# Shaping a minibinder to a Rhodobacterales thioesterase

The target is a thioesterase from Rhodobacterales: MADPFAAAVGAVFRHHGIDAVVDPDGAARPVRLLPLRPDAVVDMGRLNVQSETAVFEIRAADAASVTRGTIIAIGAERRRVQATPRAEDPRRLKRHLDTVPA

The starting design is a 64-residue minibinder: SERELRRFYRKMKGSGEKESYLLVRKQLAKLGVTDKKVVKAIHKQFRNQPEDEVVSFLLVLFPN

Backbone model:
């Protein structure tokens, strides 16, 4: 087992994540995402203006081909990645995906 | 919460090897982490890391 923390993160995505597809009209890679709650940011006015914006987490290994403009399908919904995926965790095992409706 | 995770860490560090393992296993199971080899390896790491590193990992990756 190469990295037990990476394995643990993978298990969290498998247990708590939701199914999604990266590039549904292209390679159509199945991945697991974790929706990130926006309540950690308390600027109520701007959050209300951006209510359609959603942040998801994705495993670092699954983020390699994800860039600004990448389309992600979640059920019937399509979202567009707005920026290069960002690492916010100390071990850089996952990335944040800032998305808007596509 | 952060307070609960710090209490967890202190209980883990104050326990013998077997009790410490069971506490870590229980905490990780809440998050869906049940693979025996993974749990054992993480337990070993948590025992050798300071409180802030363990709590930070759990807070950022596995919020309560």
């Amino acid at each position: 087992m190469a990295d037990p923390f990476a394995a643990a993160v993978g298990a969290v995505f498998r247990h708590h994540g939701i199914d999604a597809v990266v590039d549904p009209d292209g390679a159509a890679r199945p991945v697991r995402l974790l929706p990130l709650r926006p309540d950690a940011v308390v600027d109520m006015g701007r959050l209300n203006v951006q209510s359609e914006t959603a942040v998801f987490e994705i495993r670092a290994a699954d983020a390699a081909s994800v860039t600004r403009g990448t389309i992600i399908a979640i059920g019937a919904e399509r979202r567009r990645v707005q920026a290069t995926p960002r690492a916010e965790d100390p071990r850089r095992l996952k990335r944040h995906l800032d998305t808007v409706p596509a | 919460s952060e307070r609960e995770l710090r209490r967890f860490y202190r209980k883990m560090k104050g326990s013998g090897e077997k009790e410490s393992y069971l506490l870590v296993r229980k905490q990780l199971a809440k998050l869906g982490v049940t693979d025996k080899k993974v749990v054992k390896a993480i337990h070993k790491q948590f025992r050798n890391q300071p409180e802030d590193e363990v709590v930070s990992f759990l807070l950022v990756l596995f919020p309560n």

The site centers on a helix near the target's N-terminus. Its largely nonpolar face runs from P4 and F5 through A7, A8, V9, A11 and V12, with H15 and H16 at the far end. The target's M1 and a separate stretch carrying D89, P90, R91 and K94 also take part.

The starting binder meets this surface with its second, third and fourth helices and the loop between the second and third. Each step makes a change to the best design so far and is judged against it. Every structure and binding effect here comes from a computer model's assessment of the interface, and none is measured.

## 1. L61->F

Predicted affinity for the L61->F variant goes down. In the binder's fourth helix, L61 rests against the target's V9. Phenylalanine keeps that contact and reaches the target's V12 and K94 as well. Elsewhere, binder L31 and I42 pick up target V12 and F5, respectively, while binder F57 leaves target R91. The added contacts do not explain the decline. Leucine stays.

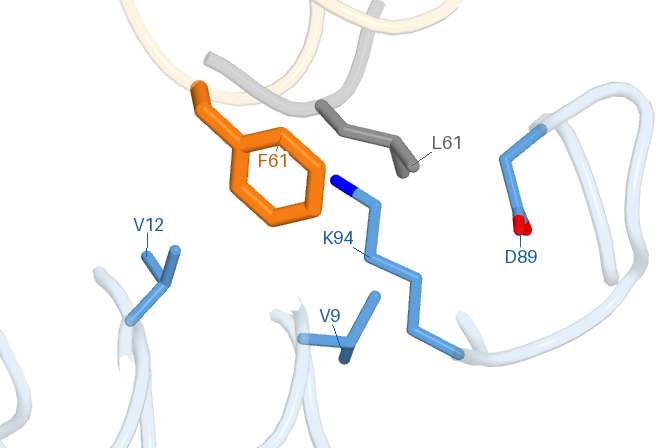
L61->F, with the old side chain in gray, the new one in orange and the target's V9, V12, D89 and K94 in blue. Each close-up shows one of several predicted models, with close polar atoms joined by dashes; only those that persist from model to model count as bonds in the text.

## 2. V33->W

With V33->W present, the binder's hold on the target is expected to loosen sharply. V33 lies in the loop after the binder's second helix, against the target's A8 and A11. The tryptophan variant cannot be placed reliably. Alanines let a partner come very close, so there is probably little room for a large double ring. Valine is retained.

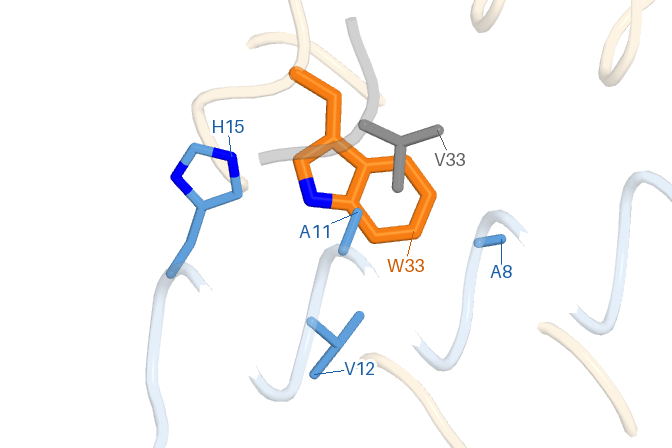
V33->W beside the target's A8, A11, V12 and H15.

## 3. Q45->W

Binding after Q45->W is tentatively predicted to improve. Both residues sit against the target's F5 from the binder's third helix, but tryptophan offers a broad aromatic face, which likely suits a phenyl ring better than a polar amide does. The gain comes even though binder I42 loses its packing with target P4, and binder F57 with target R91. W45 is carried forward.

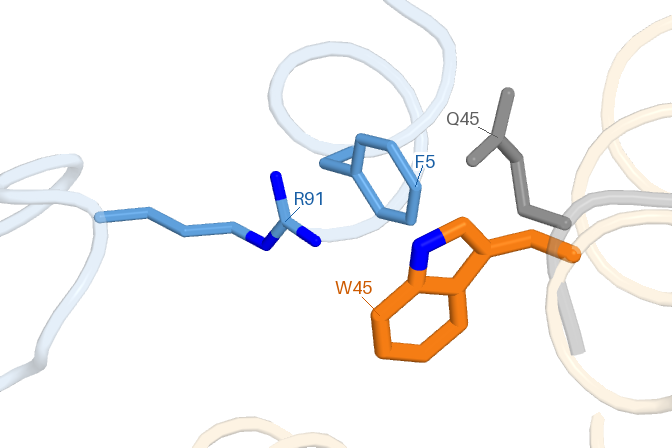
Q45->W with the target's F5 and R91.

## 4. V38->I

The binder is changed by V38->I, and modelled binding suffers. In the third helix, valine touches the target's M1 and A7, whereas isoleucine keeps only A7. The side chains differ by a single carbon, which suggests a snug spot where extra volume disturbs the fit. The design keeps V38.

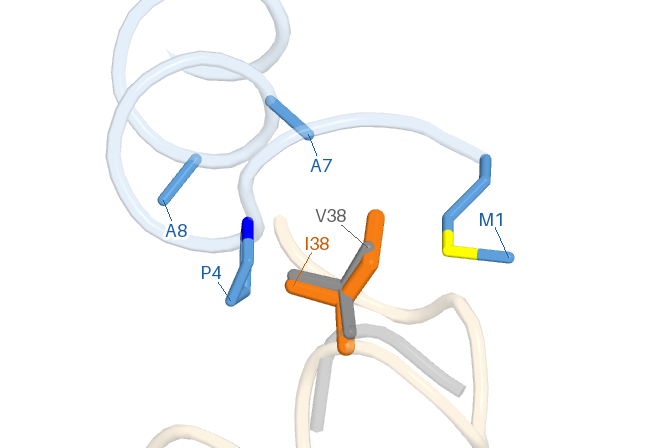
V38->I among the target's M1, P4, A7 and A8.

## 5. V60->R

Against the best design so far, V60->R is predicted to be weaker. V60, in the binder's fourth helix, leans on the target's D89 and K94 and makes a backbone hydrogen bond to K94. Arginine preserves the bond but trades that packing for the target's P90. It forms no salt bridge with D89, and its positive charge may be unwelcome near K94. The change is dropped.

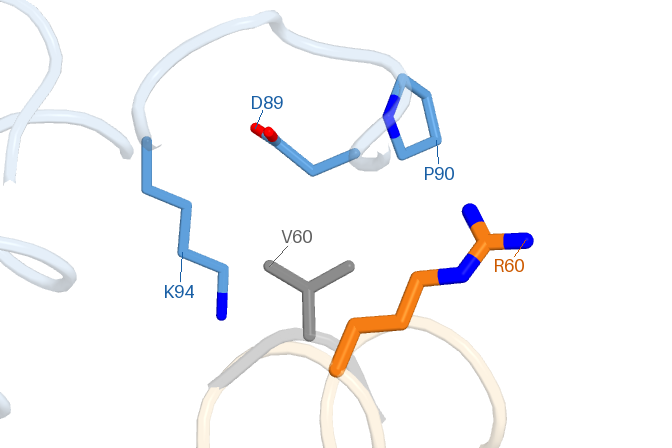
V60->R near the target's D89, P90 and K94.

## 6. S56->N

Predicted affinity for the S56->N variant stays about the same. Neither residue makes lasting contact with the target from this spot in the fourth helix, so exchanging small polar side chains presumably leaves the interface alone. Serine remains.

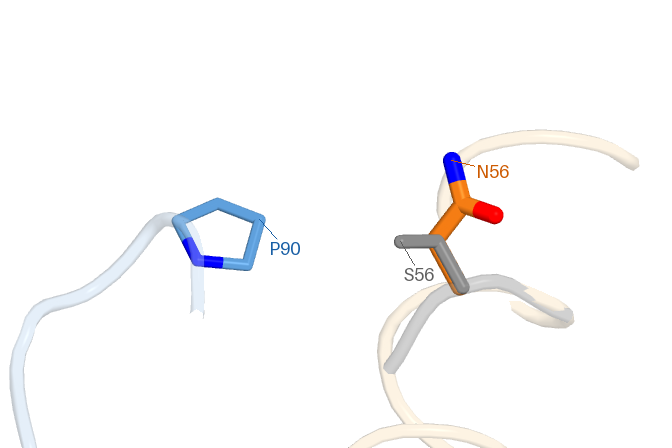
S56->N with the target's P90.

## 7. G32->Y

Once G32->Y is in place, the binder's computed grip loosens greatly. G32 sits in the loop just past the binder's second helix and grazes the target's A11, H15 and H16. With tyrosine, no dependable bound arrangement emerges. Glycine fits tight spaces and allows backbone turns that other residues resist, and either property could matter here. It stays.

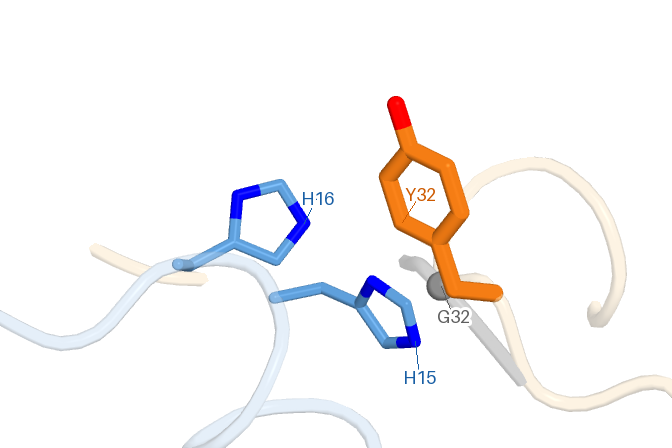
G32->Y next to the target's H15 and H16.

## 8. G32->D

Binding after G32->D is tentatively predicted to be much reduced. Aspartate is far smaller than tyrosine and can in principle pair with a histidine, yet glycine's light touch on the target helix again gives way to an uncertain placement. Even a short side chain seems hard for this loop to accept, and glycine is kept.

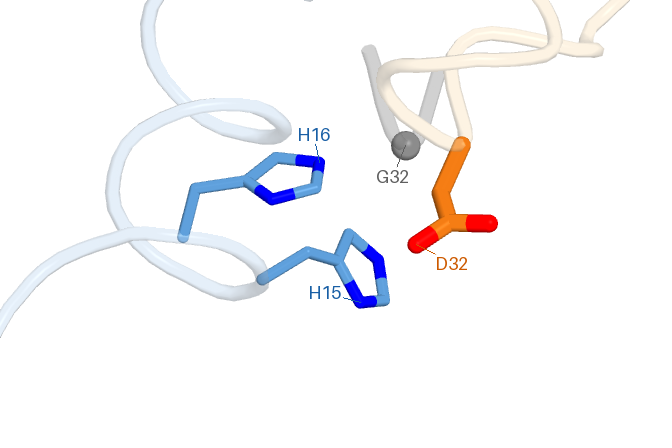
G32->D alongside the target's H15 and H16.

## 9. V38->Y

The change V38->Y brings a severe impairment in predicted binding. Where valine nestles against the target's M1 and A7, tyrosine leaves the model unsure how the binder sits. Together with the isoleucine result, this points to limited space between the third helix and the target. V38 remains.

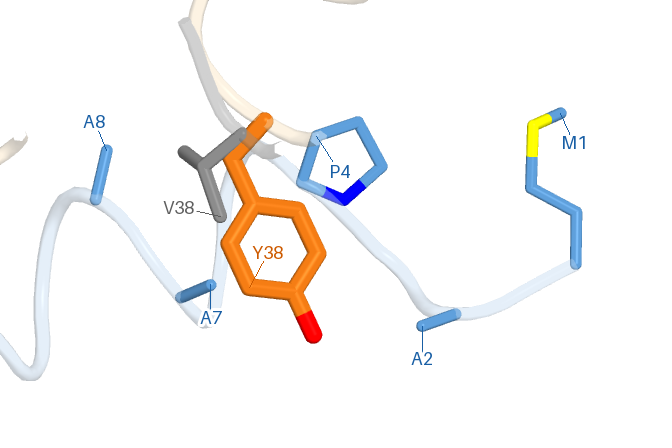
V38->Y with the target's M1, A2, P4, A7 and A8.

## 10. F57->K

Compared with the best design so far, F57->K is computed to be roughly equivalent. Lysine still reaches the target's F5 from the fourth helix, perhaps using its hydrocarbon stem in place of the ring. Binder I42 gains packing with target P4 and F5, and binder F46 with F5, while binder L61 loses target V12. With no clear benefit, F57 stays.

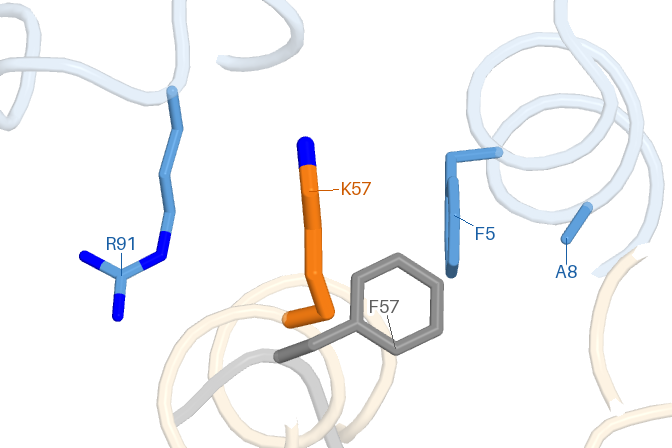
F57->K near the target's F5, A8 and R91.

## 11. W45->E

Predicted affinity for the W45->E variant falls. Glutamate still touches the target's F5, but a charged group is probably a poor substitute for an aromatic face. Binder I42 and F46 gain contact with target P4 and F5, respectively, and binder Q49 forms a hydrogen bond to target R91. Meanwhile, the backbone hydrogen bond from binder K30 to target H16 disappears. Tryptophan is retained.

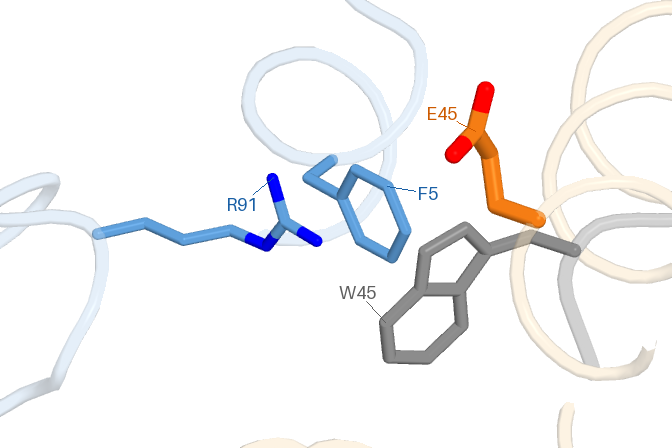
W45->E beside the target's F5 and R91.

## 12. L31->T

With L31->T present, the binder's hold is expected to loosen. In the best design so far, this leucine at the end of the second helix only brushes the target's A11, V12, H15 and H16. Threonine makes a backbone hydrogen bond to H16, but it branches at the beta carbon, right beside the backbone, a shape that may sit badly in this helix. The change is set aside.

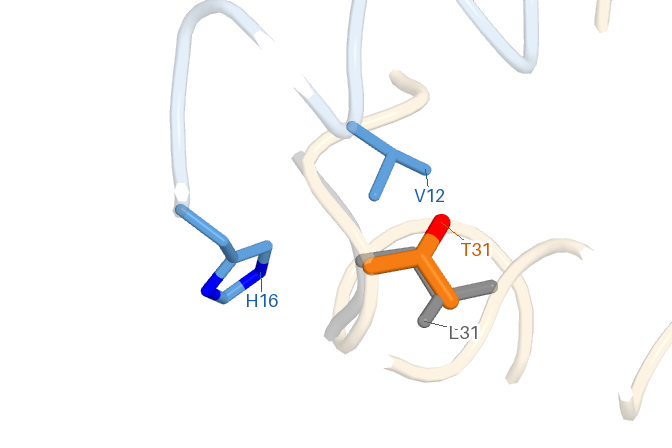
L31->T with the target's V12 and H16.

## 13. L31->A

Binding after L31->A is tentatively predicted to improve. Alanine skims the same target residues as leucine, and binder P63 loses its packing with target H16, so the contacts offer no clear explanation. One possibility is that a small, helix-friendly residue lets this corner of the binder settle more comfortably. A31 joins W45 in the best design so far.

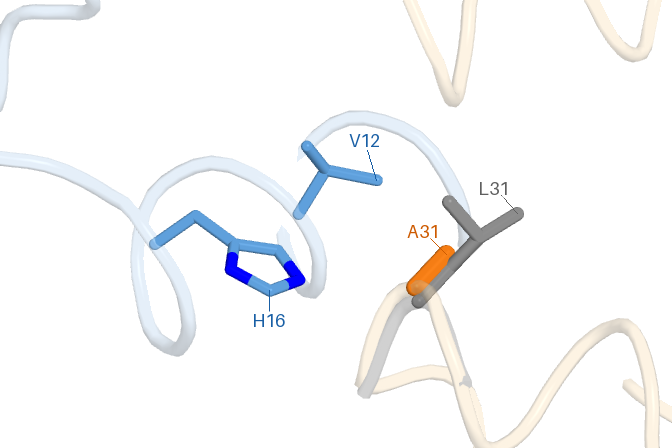
L31->A next to the target's V12 and H16.

## 14. P63->F

The binder is changed by P63->F, and a large loss of modelled binding follows. Proline, in the binder's C-terminal tail, lightly touches the target's L36, E57 and K94. Phenylalanine finds no stable contact despite its size. Proline's restricted backbone may help position the tail, and it is kept.

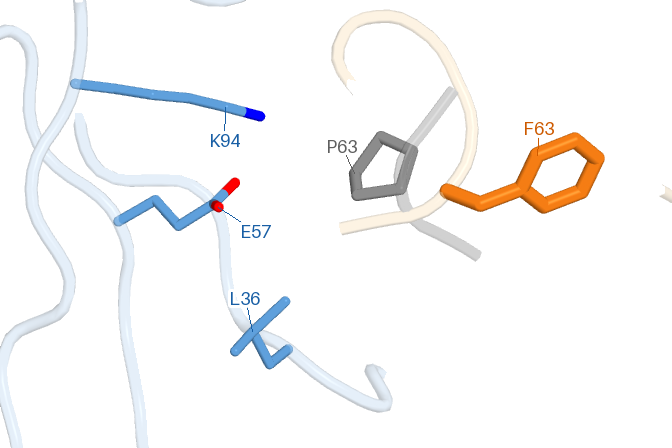
P63->F with the target's L36, E57 and K94.

## 15. W45->M

Against the best design so far, W45->M is predicted to be far weaker. Methionine contacts the target's F5, as tryptophan does, so simply putting something nonpolar there appears insufficient. A flexible chain likely cannot replace a broad, rigid ring, although the contacts do not account for the size of the drop. W45 stays.

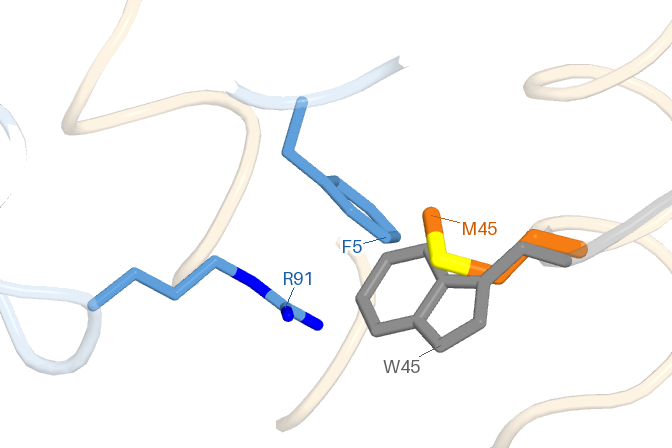
W45->M alongside the target's F5 and R91.

## 16. A31->V

Predicted affinity for the A31->V variant drops steeply. Valine turns alanine's glancing contact into firmer packing against the target's V12, but neighboring binder K30 loses its backbone hydrogen bond to target H16. Valine is beta-branched like threonine, which strengthens the suspicion that this shape disturbs the end of the second helix. Alanine remains.

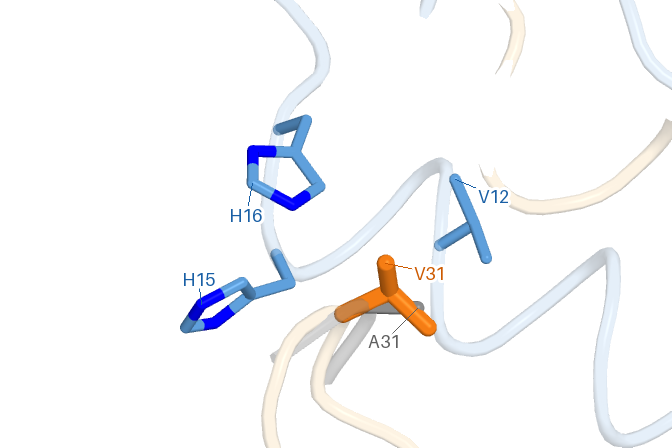
A31->V near the target's V12, H15 and H16.

## 17. G32->N

With G32->N in place, the binder's hold is expected to loosen drastically. Asparagine is often the best substitute for glycine in a tight turn. Here, though, glycine's close pass by the target's A11, H15 and H16 is replaced by another unreliable placement, hinting that space matters as well as backbone shape. G32 is retained.

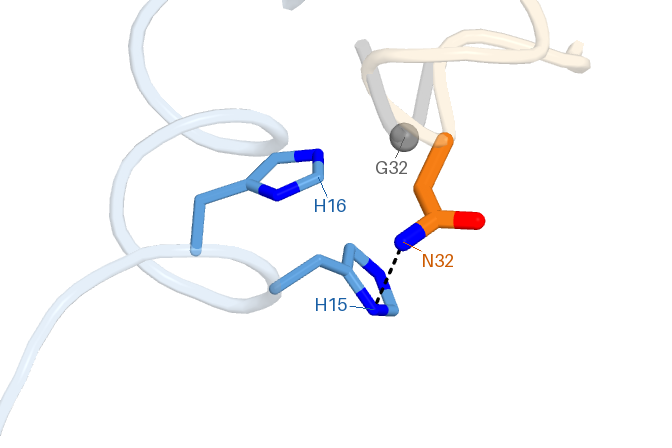
G32->N beside the target's H15 and H16.

## 18. I42->L

Binding after I42->L is tentatively predicted to improve. From the third helix, isoleucine only grazes the target's P4 and A8, while leucine settles against P4 and F5. The two are the same size, but leucine branches farther from the backbone, which plausibly puts its methyl groups within better reach of those rings. L42 is carried forward with A31 and W45.

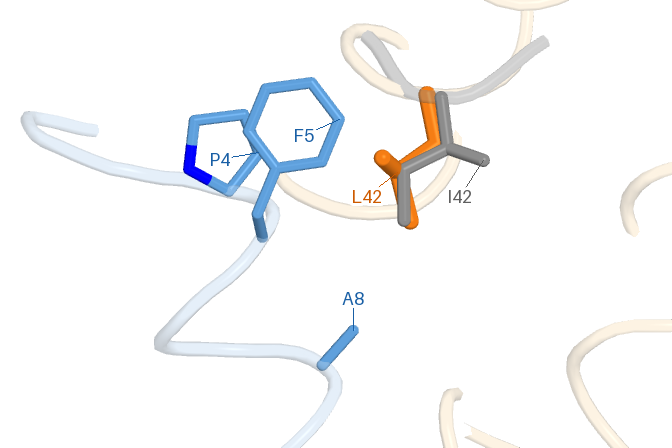
I42->L among the target's P4, F5 and A8.

## 19. D35->M

The change D35->M has essentially no net effect on predicted binding. Aspartate, in the loop leading into the binder's third helix, has no persistent partner on the target. Methionine just reaches the target's M1, but so faint a contact with a chain end probably adds little. D35 stays.

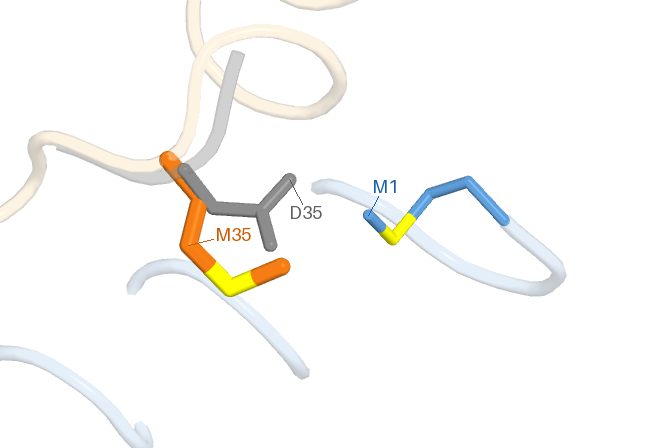
D35->M with the target's M1.

## The final design

The best design overall carries L31->A + I42->L + Q45->W: SERELRRFYRKMKGSGEKESYLLVRKQLAKAGVTDKKVVKALHKWFRNQPEDEVVSFLLVLFPN

It is predicted to bind far better than the starting design, and its interface is modelled with confidence.

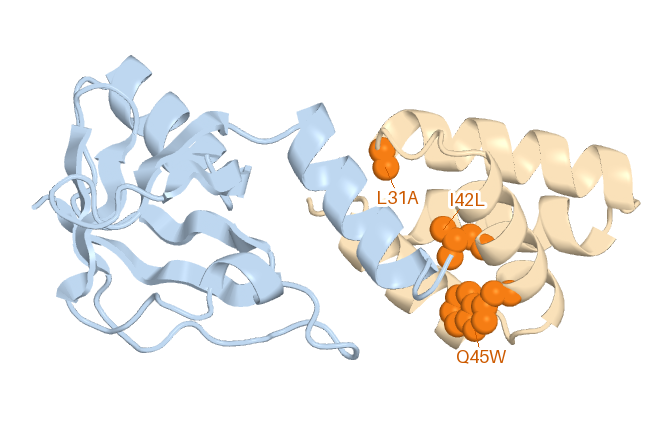
The whole final complex, with the target in pale blue, the binder in pale orange and the side chains that differ from the start as orange spheres.

## What this target wants from a binder

The predictions favor a closely fitted nonpolar surface along the target's N-terminal helix. In the binder's third helix, that means a broad aromatic residue, W45, against target F5 and R91, leucine at 42 against target P4 and F5, and compact V38 among target M1, P4, A7 and A8. Binder A41 also touches target P4, and binder K37 meets target M1.

Around the end of the binder's second helix, the predictions favor small residues: alanine at 31, glycine at 32 and valine at 33, the last against target A8. Beside them, binder K30 makes a backbone hydrogen bond to target H16.

In the binder's fourth helix, moderate aliphatic side chains are preferred. L61 covers target A8, V9 and V12, while V60 rests on target D89 and K94 and hydrogen-bonds to K94 through the backbone. Proline is favored over phenylalanine at binder position 63, whereas positions 35, 56 and 57 each tolerate the one alternative tried.

The predictions argue against replacing the binder's G32, adding bulk at 33, 38 or 61, or placing beta-branched residues at 31, flexible nonaromatic ones at 45 or arginine at 60. On this target, a side chain's shape appears to matter more than how many neighbors it touches.